Substitutions in a minibinder designed against bacterial peptide deformylase

A loop tryptophan, with its broad indole ring, was the most distinctive residue of the site on bacterial peptide deformylase, the enzyme that removes the formyl group from newly made proteins. Every structure and binding outcome described here came from computation rather than experiment.

Target sequence: MSVLKVVEWPAKVLETKSEEVKEFDEDLKKFVADMHETMDEAGGIGLAANQVNVAKRILTICIPWTENKYAEQEEKKEHWHDKRWTFVNPVITKKKGKFRWQEGCLSFPEVFEFVDRAEEIWVTAQDENGETFEVHANGLFAVCLQHEIDHIDGIVFINRMSRLKSTMVRKKVLKRQRLMNTEVEE

Starting binder, 63 residues: MSPEEIDYLLRSAPEHKRRLLRQPYSPEHKASIRRLADEMERALRSGDAAGFKAAAYEFYRPR

Modelled complex:
Amino acid sequence: MSVLKVVEWPAKVLETKSEEVKEFDEDLKKFVADMHETMDEAGGIGLAANQVNVAKRILTICIPWTENKYAEQEEKKEHWHDKRWTFVNPVITKKKGKFRWQEGCLSFPEVFEFVDRAEEIWVTAQDENGETFEVHANGLFAVCLQHEIDHIDGIVFINRMSRLKSTMVRKKVLKRQRLMNTEVEE
Amino acid sequence: MSPEEIDYLLRSAPEHKRRLLRQPYSPEHKASIRRLADEMERALRSGDAAGFKAAAYEFYRPR
């Protein structure tokens, strides 16, 4: 396992719609493991392949804690704490409700802004072995999953803000990068 | 919240905090991370579910 470089906006891959994964081989499994380590080392709870400069429909999530209002039903033992999630080729099949949350992103350091999301989502996806699964997410898990799915669609969370606020955030990010002597995005 | 979940959170939150504090965040942001971690720990040890939730939602948000 290795830690990959997390790219920062305005890297082009962050605004690129990612391609479906067709082969579930050892290279994919190695890449998924690298993504999980990269996410953990950065202190993130979610990561999309676009953020490590790979335009594939792959994302990872690990939230140490979040409420799951369905946890009390034995047949729905979906567990939202300490579980490592890998979503390959995810599709949101249904959305319900509204949840407004102050989000951040590893590709926009020090930026935190409120974004409106669906409060509940139903997602079908594959794991790294190609096995299909479905999840019914709510709360912070649903927010995180929507955030990461946006990434693989080439949508960054500042695209969910008003034009005025998005413009202000863009200027702030570029100023910070100049002060930090950040390398030109490749 | 089960004793197993409480134990897991008490062990894992300090590790998550250390990873966040290694990032090149501002001093103000790092101070917030430390405060939230302390609030979560106190709430877990005292059985304060509402206090834990309030801090945890902010502590575990996407960054």
């Amino acid at each position: 396992m290795s830690v990959l470089k997390v790219v920062e906006w305005p890297a082009k891959v962050l605004e690129t719609k990612s391609e479906e994964v067709k082969e579930f081989d050892e290279d994919l499994k190695k890449f998924v493991a690298d993504m999980h380590e990269t996410m953990d080392e950065a202190g993130g709870i979610g990561l999309a392949a676009n953020q490590v400069n790979v335009a594939k429909r792959i994302l990872t999530i690990c939230i140490p804690w979040t409420e799951n209002k369905y946890a009390e039903q034995e047949e729905k033992k979906e567990h939202w704490h300490d579980k490592r999630w890998t979503f390959v080729n995810p599709v949101i099949t249904k959305k319900k409700g509204k949840f407004r949350w102050q989000e951040g992103c590893l590709s926009f350091p020090e930026v935190f802004e409120f974004v409106d999301r669906a409060e509940e989502i139903w997602v079908t996806a594959q794991d790294e072995n190609g096995e299909t699964f479905e999840v019914h997410a709510n709360g912070l898990f649903a927010v995180c999953l929507q955030h990461e799915i946006d990434h693989i669609d080439g949508i960054v969370f500042i695209n969910r803000m008003s034009r005025l606020k998005s413009t202000m955030v863009r200027k702030k990010v570029l100023k910070r990068q100049r002060l930090m002597n950040t390398e030109v995005e490749e | 919240m089960s004793p197993e979940e409480i134990d897991y959170l008490l062990r894992s939150a300090p590790e998550h905090k250390r990873r966040l504090l290694r990032q090149p965040y501002s001093p103000e942001h790092k101070a917030s991370i430390r405060r939230l971690a302390d609030e979560m720990e106190r709430a877990l040890r005292s059985g304060d579910a509402a206090g834990f939730k309030a801090a945890a939602y902010e502590f575990y948000r996407p960054r």

In the starting model, the binder's first and third helices met that tryptophan, target Trp65. The loop after the first helix ran past target Glu41 and Glu110, and the tail paired with the backbone of target Gly104 and Leu106. Each mutant was made from, and compared with, the best design so far, termed the template.

The first mutant combined S26R and Y57L. Binder Ser26 had hydrogen-bonded through its backbone to target Glu110, while Tyr57, in the third helix, touched target Trp65, Trp101 and Leu140 and hydrogen-bonded to Glu67. The pair was predicted to weaken affinity greatly. No reliable pose emerged, so the loss could not be traced to either substitution.

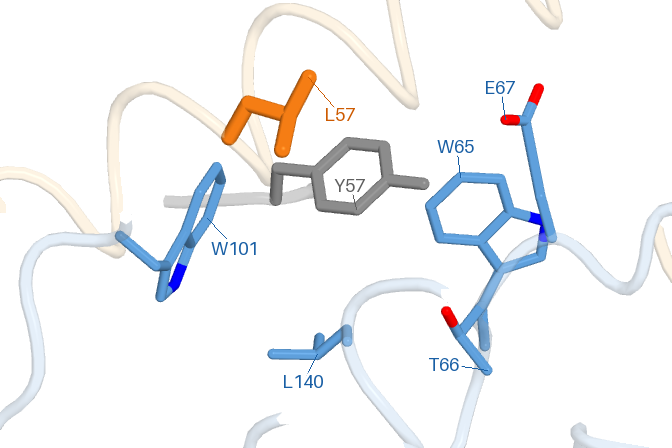
Y57L superposed on the template's pose, with the old side chain gray, the new one orange, and target residues including Trp65, Glu67 and Trp101 blue. These views use one predicted model apiece and draw its polar contacts as dashes; the discussion ignores those that don't recur across predictions.

Y8K and H16L altered the first helix, where Tyr8 rested on target Pro64 and His16 only grazed the target around Gly43. This mutant was a far worse predicted binder than the template. It could not be placed with confidence, leaving the cause unresolved.

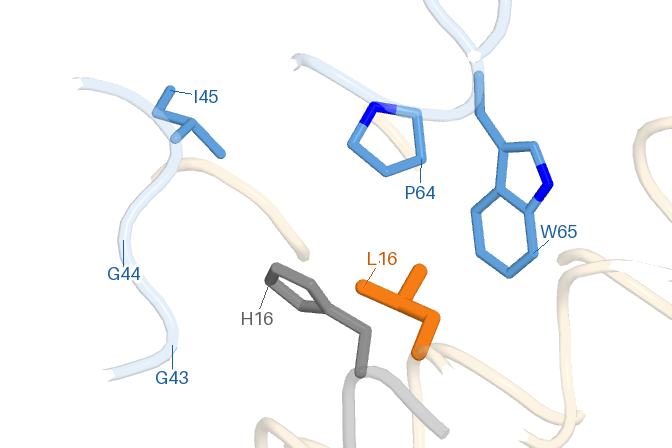
H16L beside target Gly43, Gly44, Ile45 and Pro64.

In the same helix, E5A and L20Y replaced a glutamate that brushed target Trp65 and a leucine lying against target Gly43. The mutant was modelled as binding much more loosely. Binder Ala5 scarcely reached target His81, while Tyr20 stayed on Gly43 and added a hydrogen bond to its backbone. These contacts did not explain so large a decline.

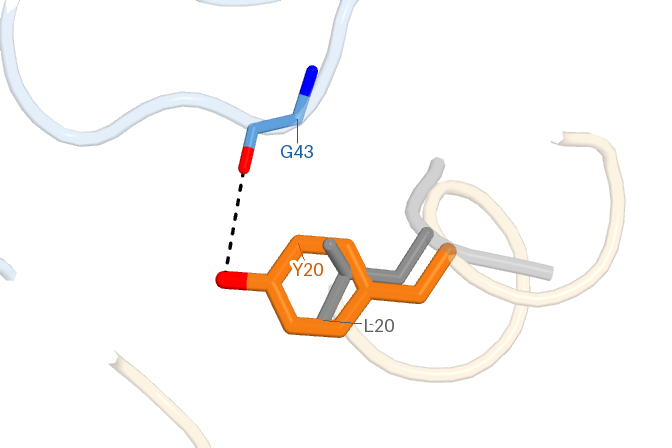
L20Y next to target Gly43.

Q23P replaced a loop glutamine that hydrogen-bonded to the backbone of target Glu41 and touched Ala42. The substitution lowered predicted affinity. Proline made only marginal contact with Ala42, and the binder's tail lost its backbone bond to target Leu106. Proline cannot donate a hydrogen bond and restricts the backbone, either of which may have unsettled the loop.

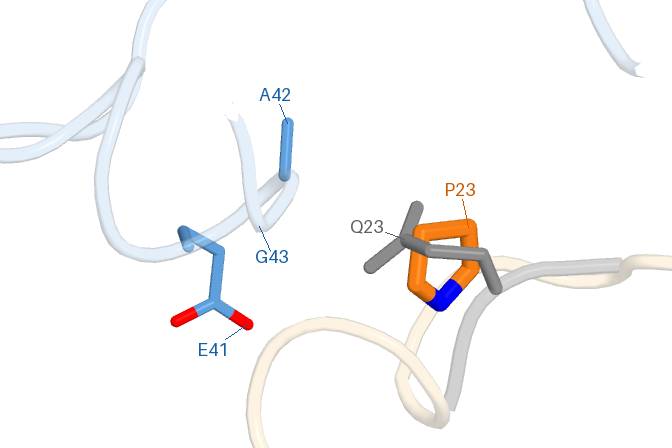
Q23P with target Glu41, Ala42 and Gly43.

H29D was paired with Y57R. Binder His29, in the second helix, had bonded to target Glu110 and touched Phe112, and Tyr57 had lain against target Trp65, Trp101 and Leu140. The computed result was a worse binder than the template. Arg57 kept Trp65 and formed a salt bridge with target Glu67, but Asp29 hardly met Phe112, and binder Tyr25 and Ser26 lost Glu110. Repulsion between aspartate and glutamate was one plausible cause, and reduced packing at position 57 another.

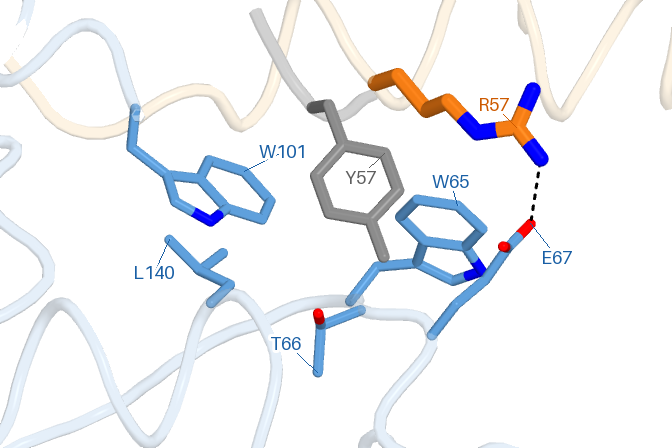
Y57R among target Trp65, Glu67, Trp101 and Leu140.

Q23W and Y60F changed the glutamine bonded to target Glu41 and a tail tyrosine resting on target Pro64 and Trp65. Binding was predicted to be far looser. The binder shifted, bringing Trp23 onto target Ile45 and Phe60 against target Ile63, Trp65, Thr66 and Leu140, while its Tyr25 and Lys53 lost their packing. The new nonpolar contacts apparently did not make up for the original arrangement.

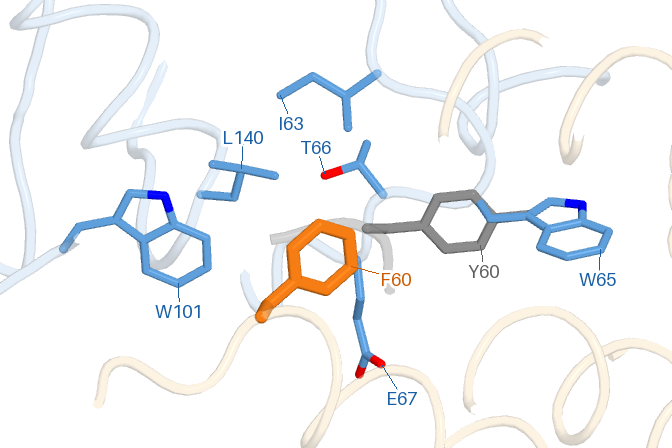
Y60F near target Ile63, Trp65, Thr66 and Leu140, with the template superposed on the mutant's pose.

R19M and A56Q affected the first and third helices, where Arg19 contacted target Asp40 and Ala56 sat against target Trp65. Together they sharply reduced computed affinity, and no dependable complex was obtained. Removing a positive charge beside an acidic patch could have contributed, as could crowding the tryptophan.

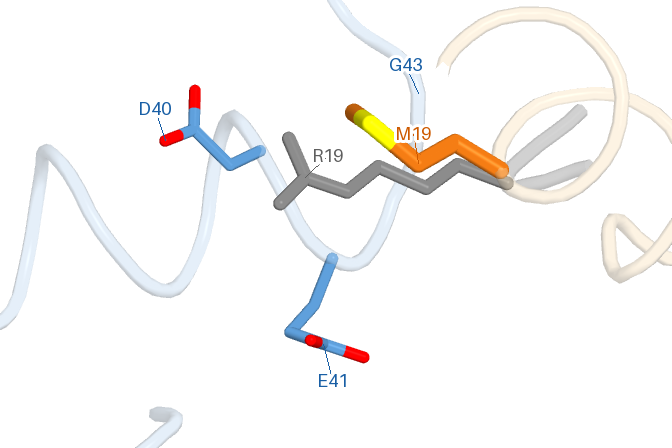
R19M overlaid on the template's pose, near target Asp40, Glu41 and Gly43.

L20F alone replaced the leucine on target Gly43. The mutant was expected to be a poorer binder than the template. Phenylalanine touched the same glycine and found no new partner, so the contacts gave no clear reason, although a rigid ring may fit this stretch of backbone less well than leucine.

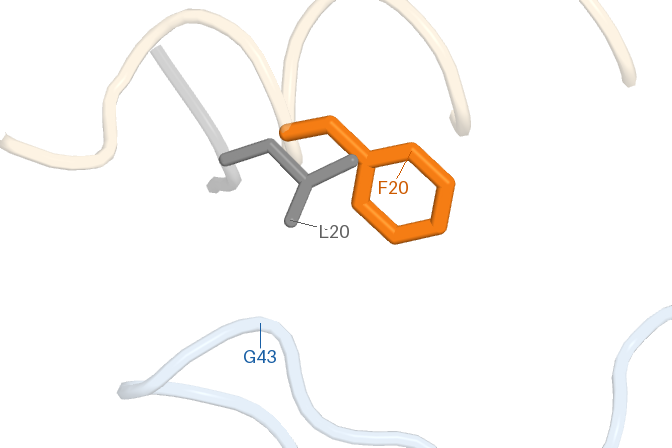
L20F against target Gly43.

Y57L was then combined with R61Q. Binder Tyr57 had contacted target Trp65, Glu67, Trp101 and Leu140, while Arg61, in the tail, hydrogen-bonded to target Gln102 and touched Phe112. This mutant was predicted to bind more tightly and became the template. Leu57 retained both tryptophans and Gln61 retained Phe112, although the old side chains' hydrogen bonds disappeared, as did that from binder His29 to target Glu110. The contacts did not explain the gain. The result cast suspicion on S26R in the first mutant, without isolating it.

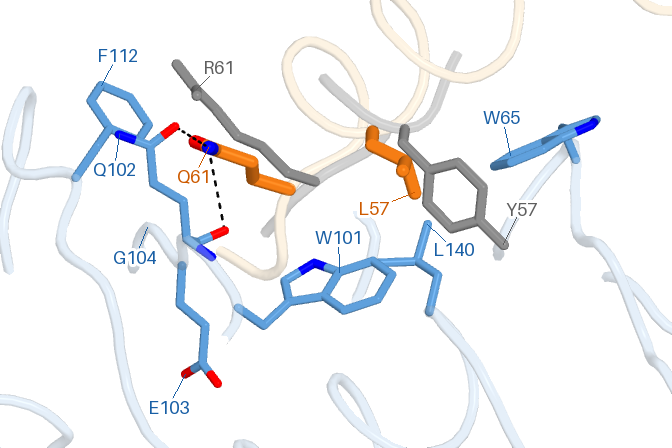
Y57L and R61Q with target Trp65, Trp101, Gln102 and Phe112.

On this template, Q23I replaced the loop glutamine that met target Glu41 and Ala42. Modelled affinity fell steeply. Isoleucine merely grazed target Gly43, and hydrogen bonds from binder Pro24 to target Arg176 and from binder Ser26 to target Glu110 were lost. As with proline, removing the glutamine appeared to disturb contacts beyond its own.

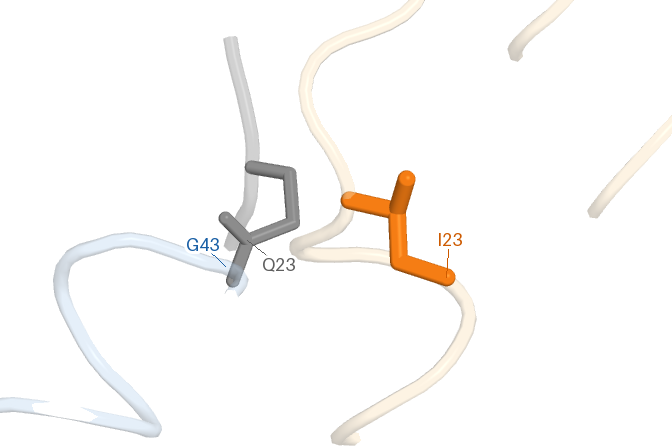
Q23I near target Gly43, with the template overlaid on the mutant's pose.

L20Y was tested singly, again replacing the leucine against target Gly43. It gave a worse predicted binder than the template. Tyrosine remained on Gly43, but binder His16 lost a hydrogen bond to that glycine, and binder Tyr8 moved from target Pro64 to Asp82. Taken with L20F, this suggested that an aromatic ring was too bulky here.

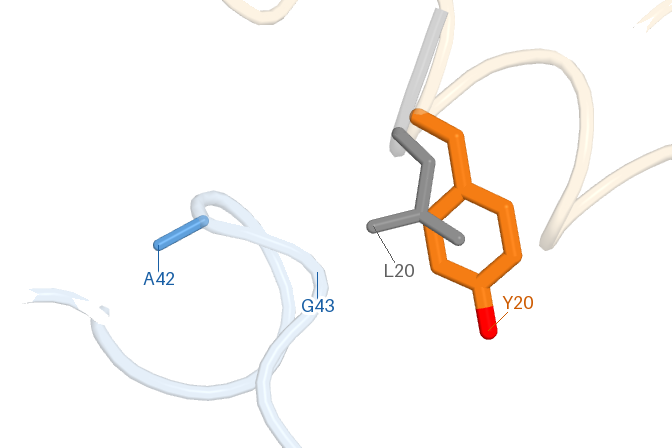
L20Y beside target Ala42 and Gly43.

Y60D changed the tail tyrosine, which in this template lay on target Ile45 and Pro64. The mutant was computed to bind far more loosely, and its position on the target was uncertain. A short, charged side chain was probably a poor replacement for a ring covering nonpolar surface.

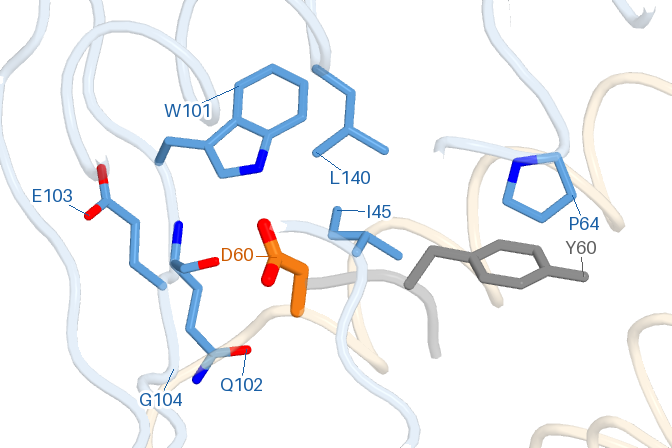
Y60D superposed on the template's pose, with target Ile45, Pro64, Trp101 and Leu140.

P24I and Y60Q altered the same tyrosine and a loop proline, which touched target Met180 and accepted a backbone hydrogen bond from Arg176. A large loss of affinity was predicted, with no trustworthy pose. This was consistent with a need for a ring at position 60, although loss of the proline's rigidity might also have mattered.

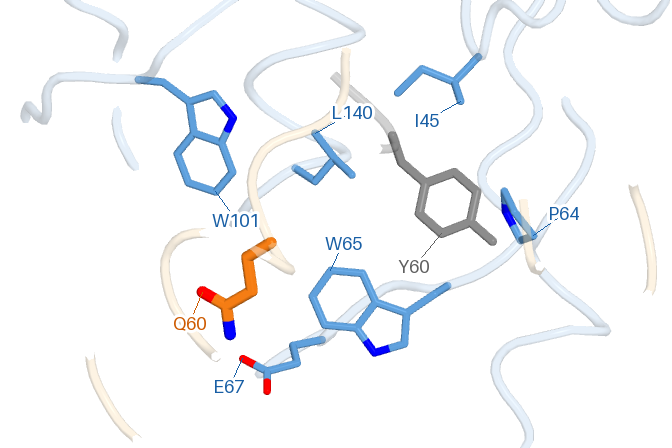
Y60Q overlaid on the template's pose, with target Ile45, Pro64 and Trp65.

Y25H replaced a loop tyrosine resting against target Glu110. In the model, the mutant was a weaker binder than the template, even though binder His25 and His29 both formed hydrogen bonds to Glu110. The larger ring's packing may have been worth more than polar bonds that must compete with water.

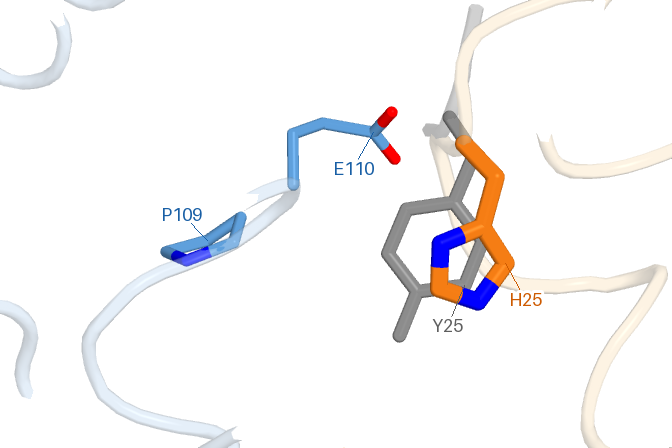
Y25H alongside target Pro109 and Glu110.

H16K was introduced with R63M. Binder His16 had touched target Gly43 and bonded to its backbone, and the terminal Arg63 had lain against target Gly44, Leu106 and Phe112. Predicted binding became tighter, and both substitutions were carried forward. Lys16 bonded to the backbones of both glycines. Met63 settled among target Ile45, Glu103, Val143, Cys144 and His147, its backbone bonding to target Gln51, Gly104 and Leu106. A flexible, uncharged side chain plausibly suited this partly nonpolar pocket better than arginine, but its contribution could not be separated from the lysine's.

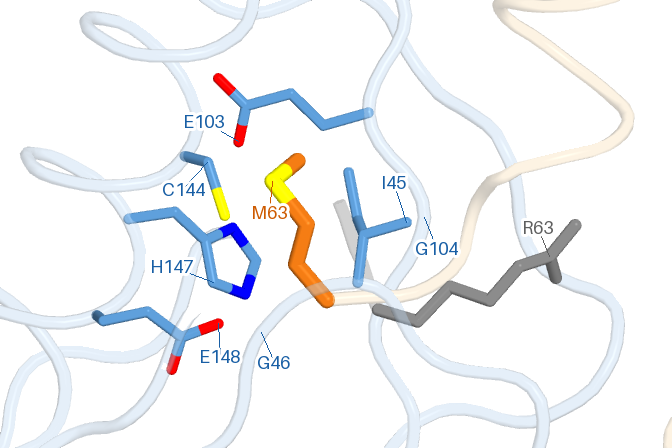
R63M among target Ile45, Glu103, Cys144 and His147.

H29V replaced the second-helix histidine, which now touched target Glu110 and Phe112 without a hydrogen bond. The substitution improved predicted affinity and entered the template. Valine kept only Glu110, and binder Leu57 regained a contact with target Trp65 lost in the preceding step, while binder Gln23 gave up its bond to target Glu41. A compact side chain may have let the helices seat better, though the mixed changes left this uncertain.

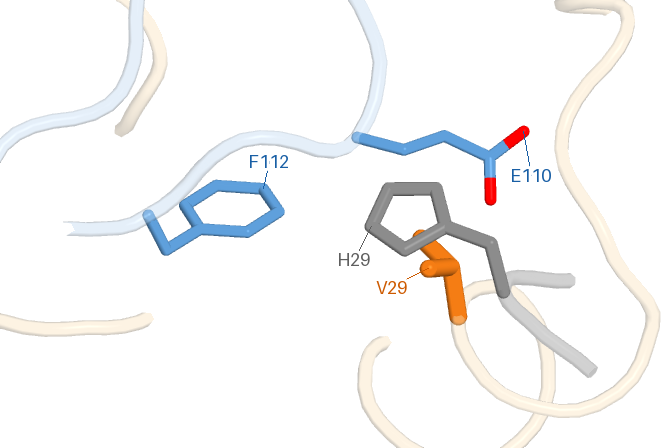
H29V with target Glu110 and Phe112.

F52L changed a third-helix phenylalanine lying against target Trp65. The mutant was a far poorer computed binder than the template. Leucine made no consistent target contact, and binder Met1 and Glu5 met Trp65 instead. The phenyl ring's reach and flat face were probably needed to engage the indole from this position.

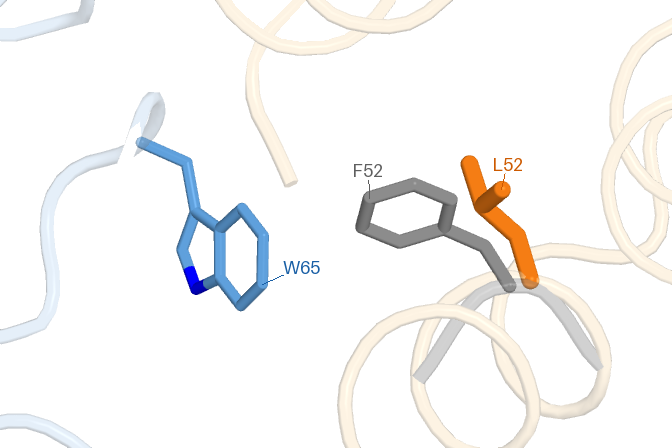
F52L next to target Trp65.

E4L and K16N modified the first helix, where Glu4 touched target Trp80 and Lys16 bonded to the backbone of target Gly43. The mutant was expected to bind more loosely and was not retained. Leu4 had no stable partner, while Asn16 contacted target Trp101 and bonded to Gln102. Contacts made by binder Ser26, Leu57 and Gln61 were also lost, suggesting a repositioning that could not be assigned to either substitution.

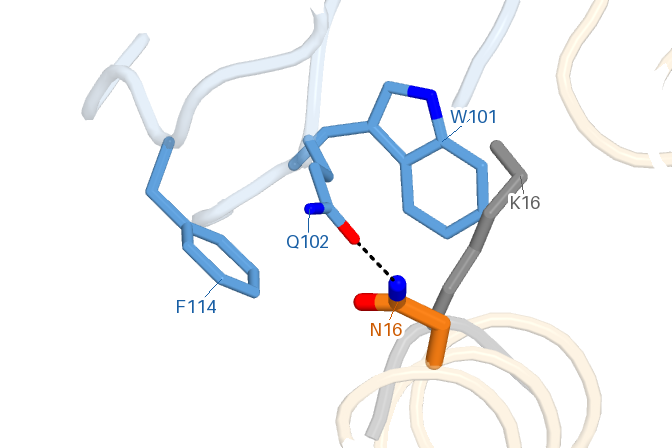
K16N near target Trp101, Gln102 and Phe114, with the template superposed on the mutant's pose.

The best design overall carried H16K, H29V, Y57L, R61Q and R63M. It was predicted to bind far better than the starting design, and its interface was modelled with confidence.

Final sequence: MSPEEIDYLLRSAPEKKRRLLRQPYSPEVKASIRRLADEMERALRSGDAAGFKAAALEFYQPM

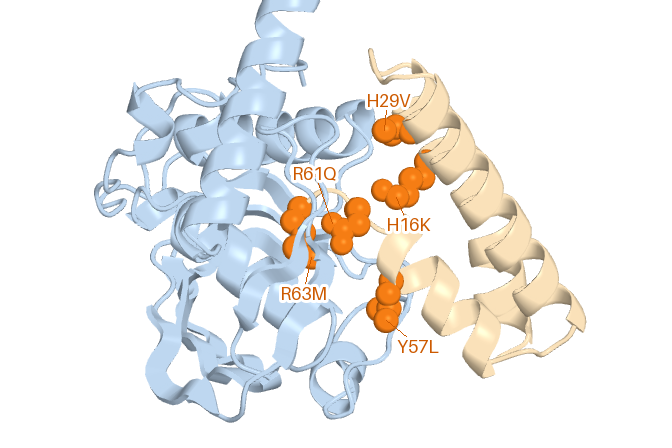
The whole final complex, with the target pale blue, the binder pale orange, and side chains that differ from the start as orange spheres.

The predictions favored nonpolar cover around target Pro64 and Trp65, supplied by binder Tyr8, Leu9, Phe52, Ala56, Leu57 and Tyr60. Single substitutions supported aromatic rings at positions 52 and 60 most directly. They also favored a tail paired with the backbone of target Ile45, Gly104 and Leu106, with binder Gln61 beside target Glu103 and binder Met63 in the pocket by target Cys144 and His147. Near target Gly43, the preferred binder residues were a hydrogen-bonding Lys16 and an aliphatic Leu20. The evidence for Lys16 with Met63, and for Leu57 with Gln61, applied only to each pair.

On the target's acidic side, the favored design set Arg19 and Arg22 against target Glu41, Gln23 on target Ala42, and Tyr25, Ser26 and a compact Val29 around target Glu110. The predictions disfavored aromatic rings at binder position 20, proline or isoleucine at 23, histidine at 25, leucine at 52 and aspartate at 60. They also argued against trading established packing for an extra hydrogen bond or salt bridge, since several mutants gained such bonds and still lost predicted affinity.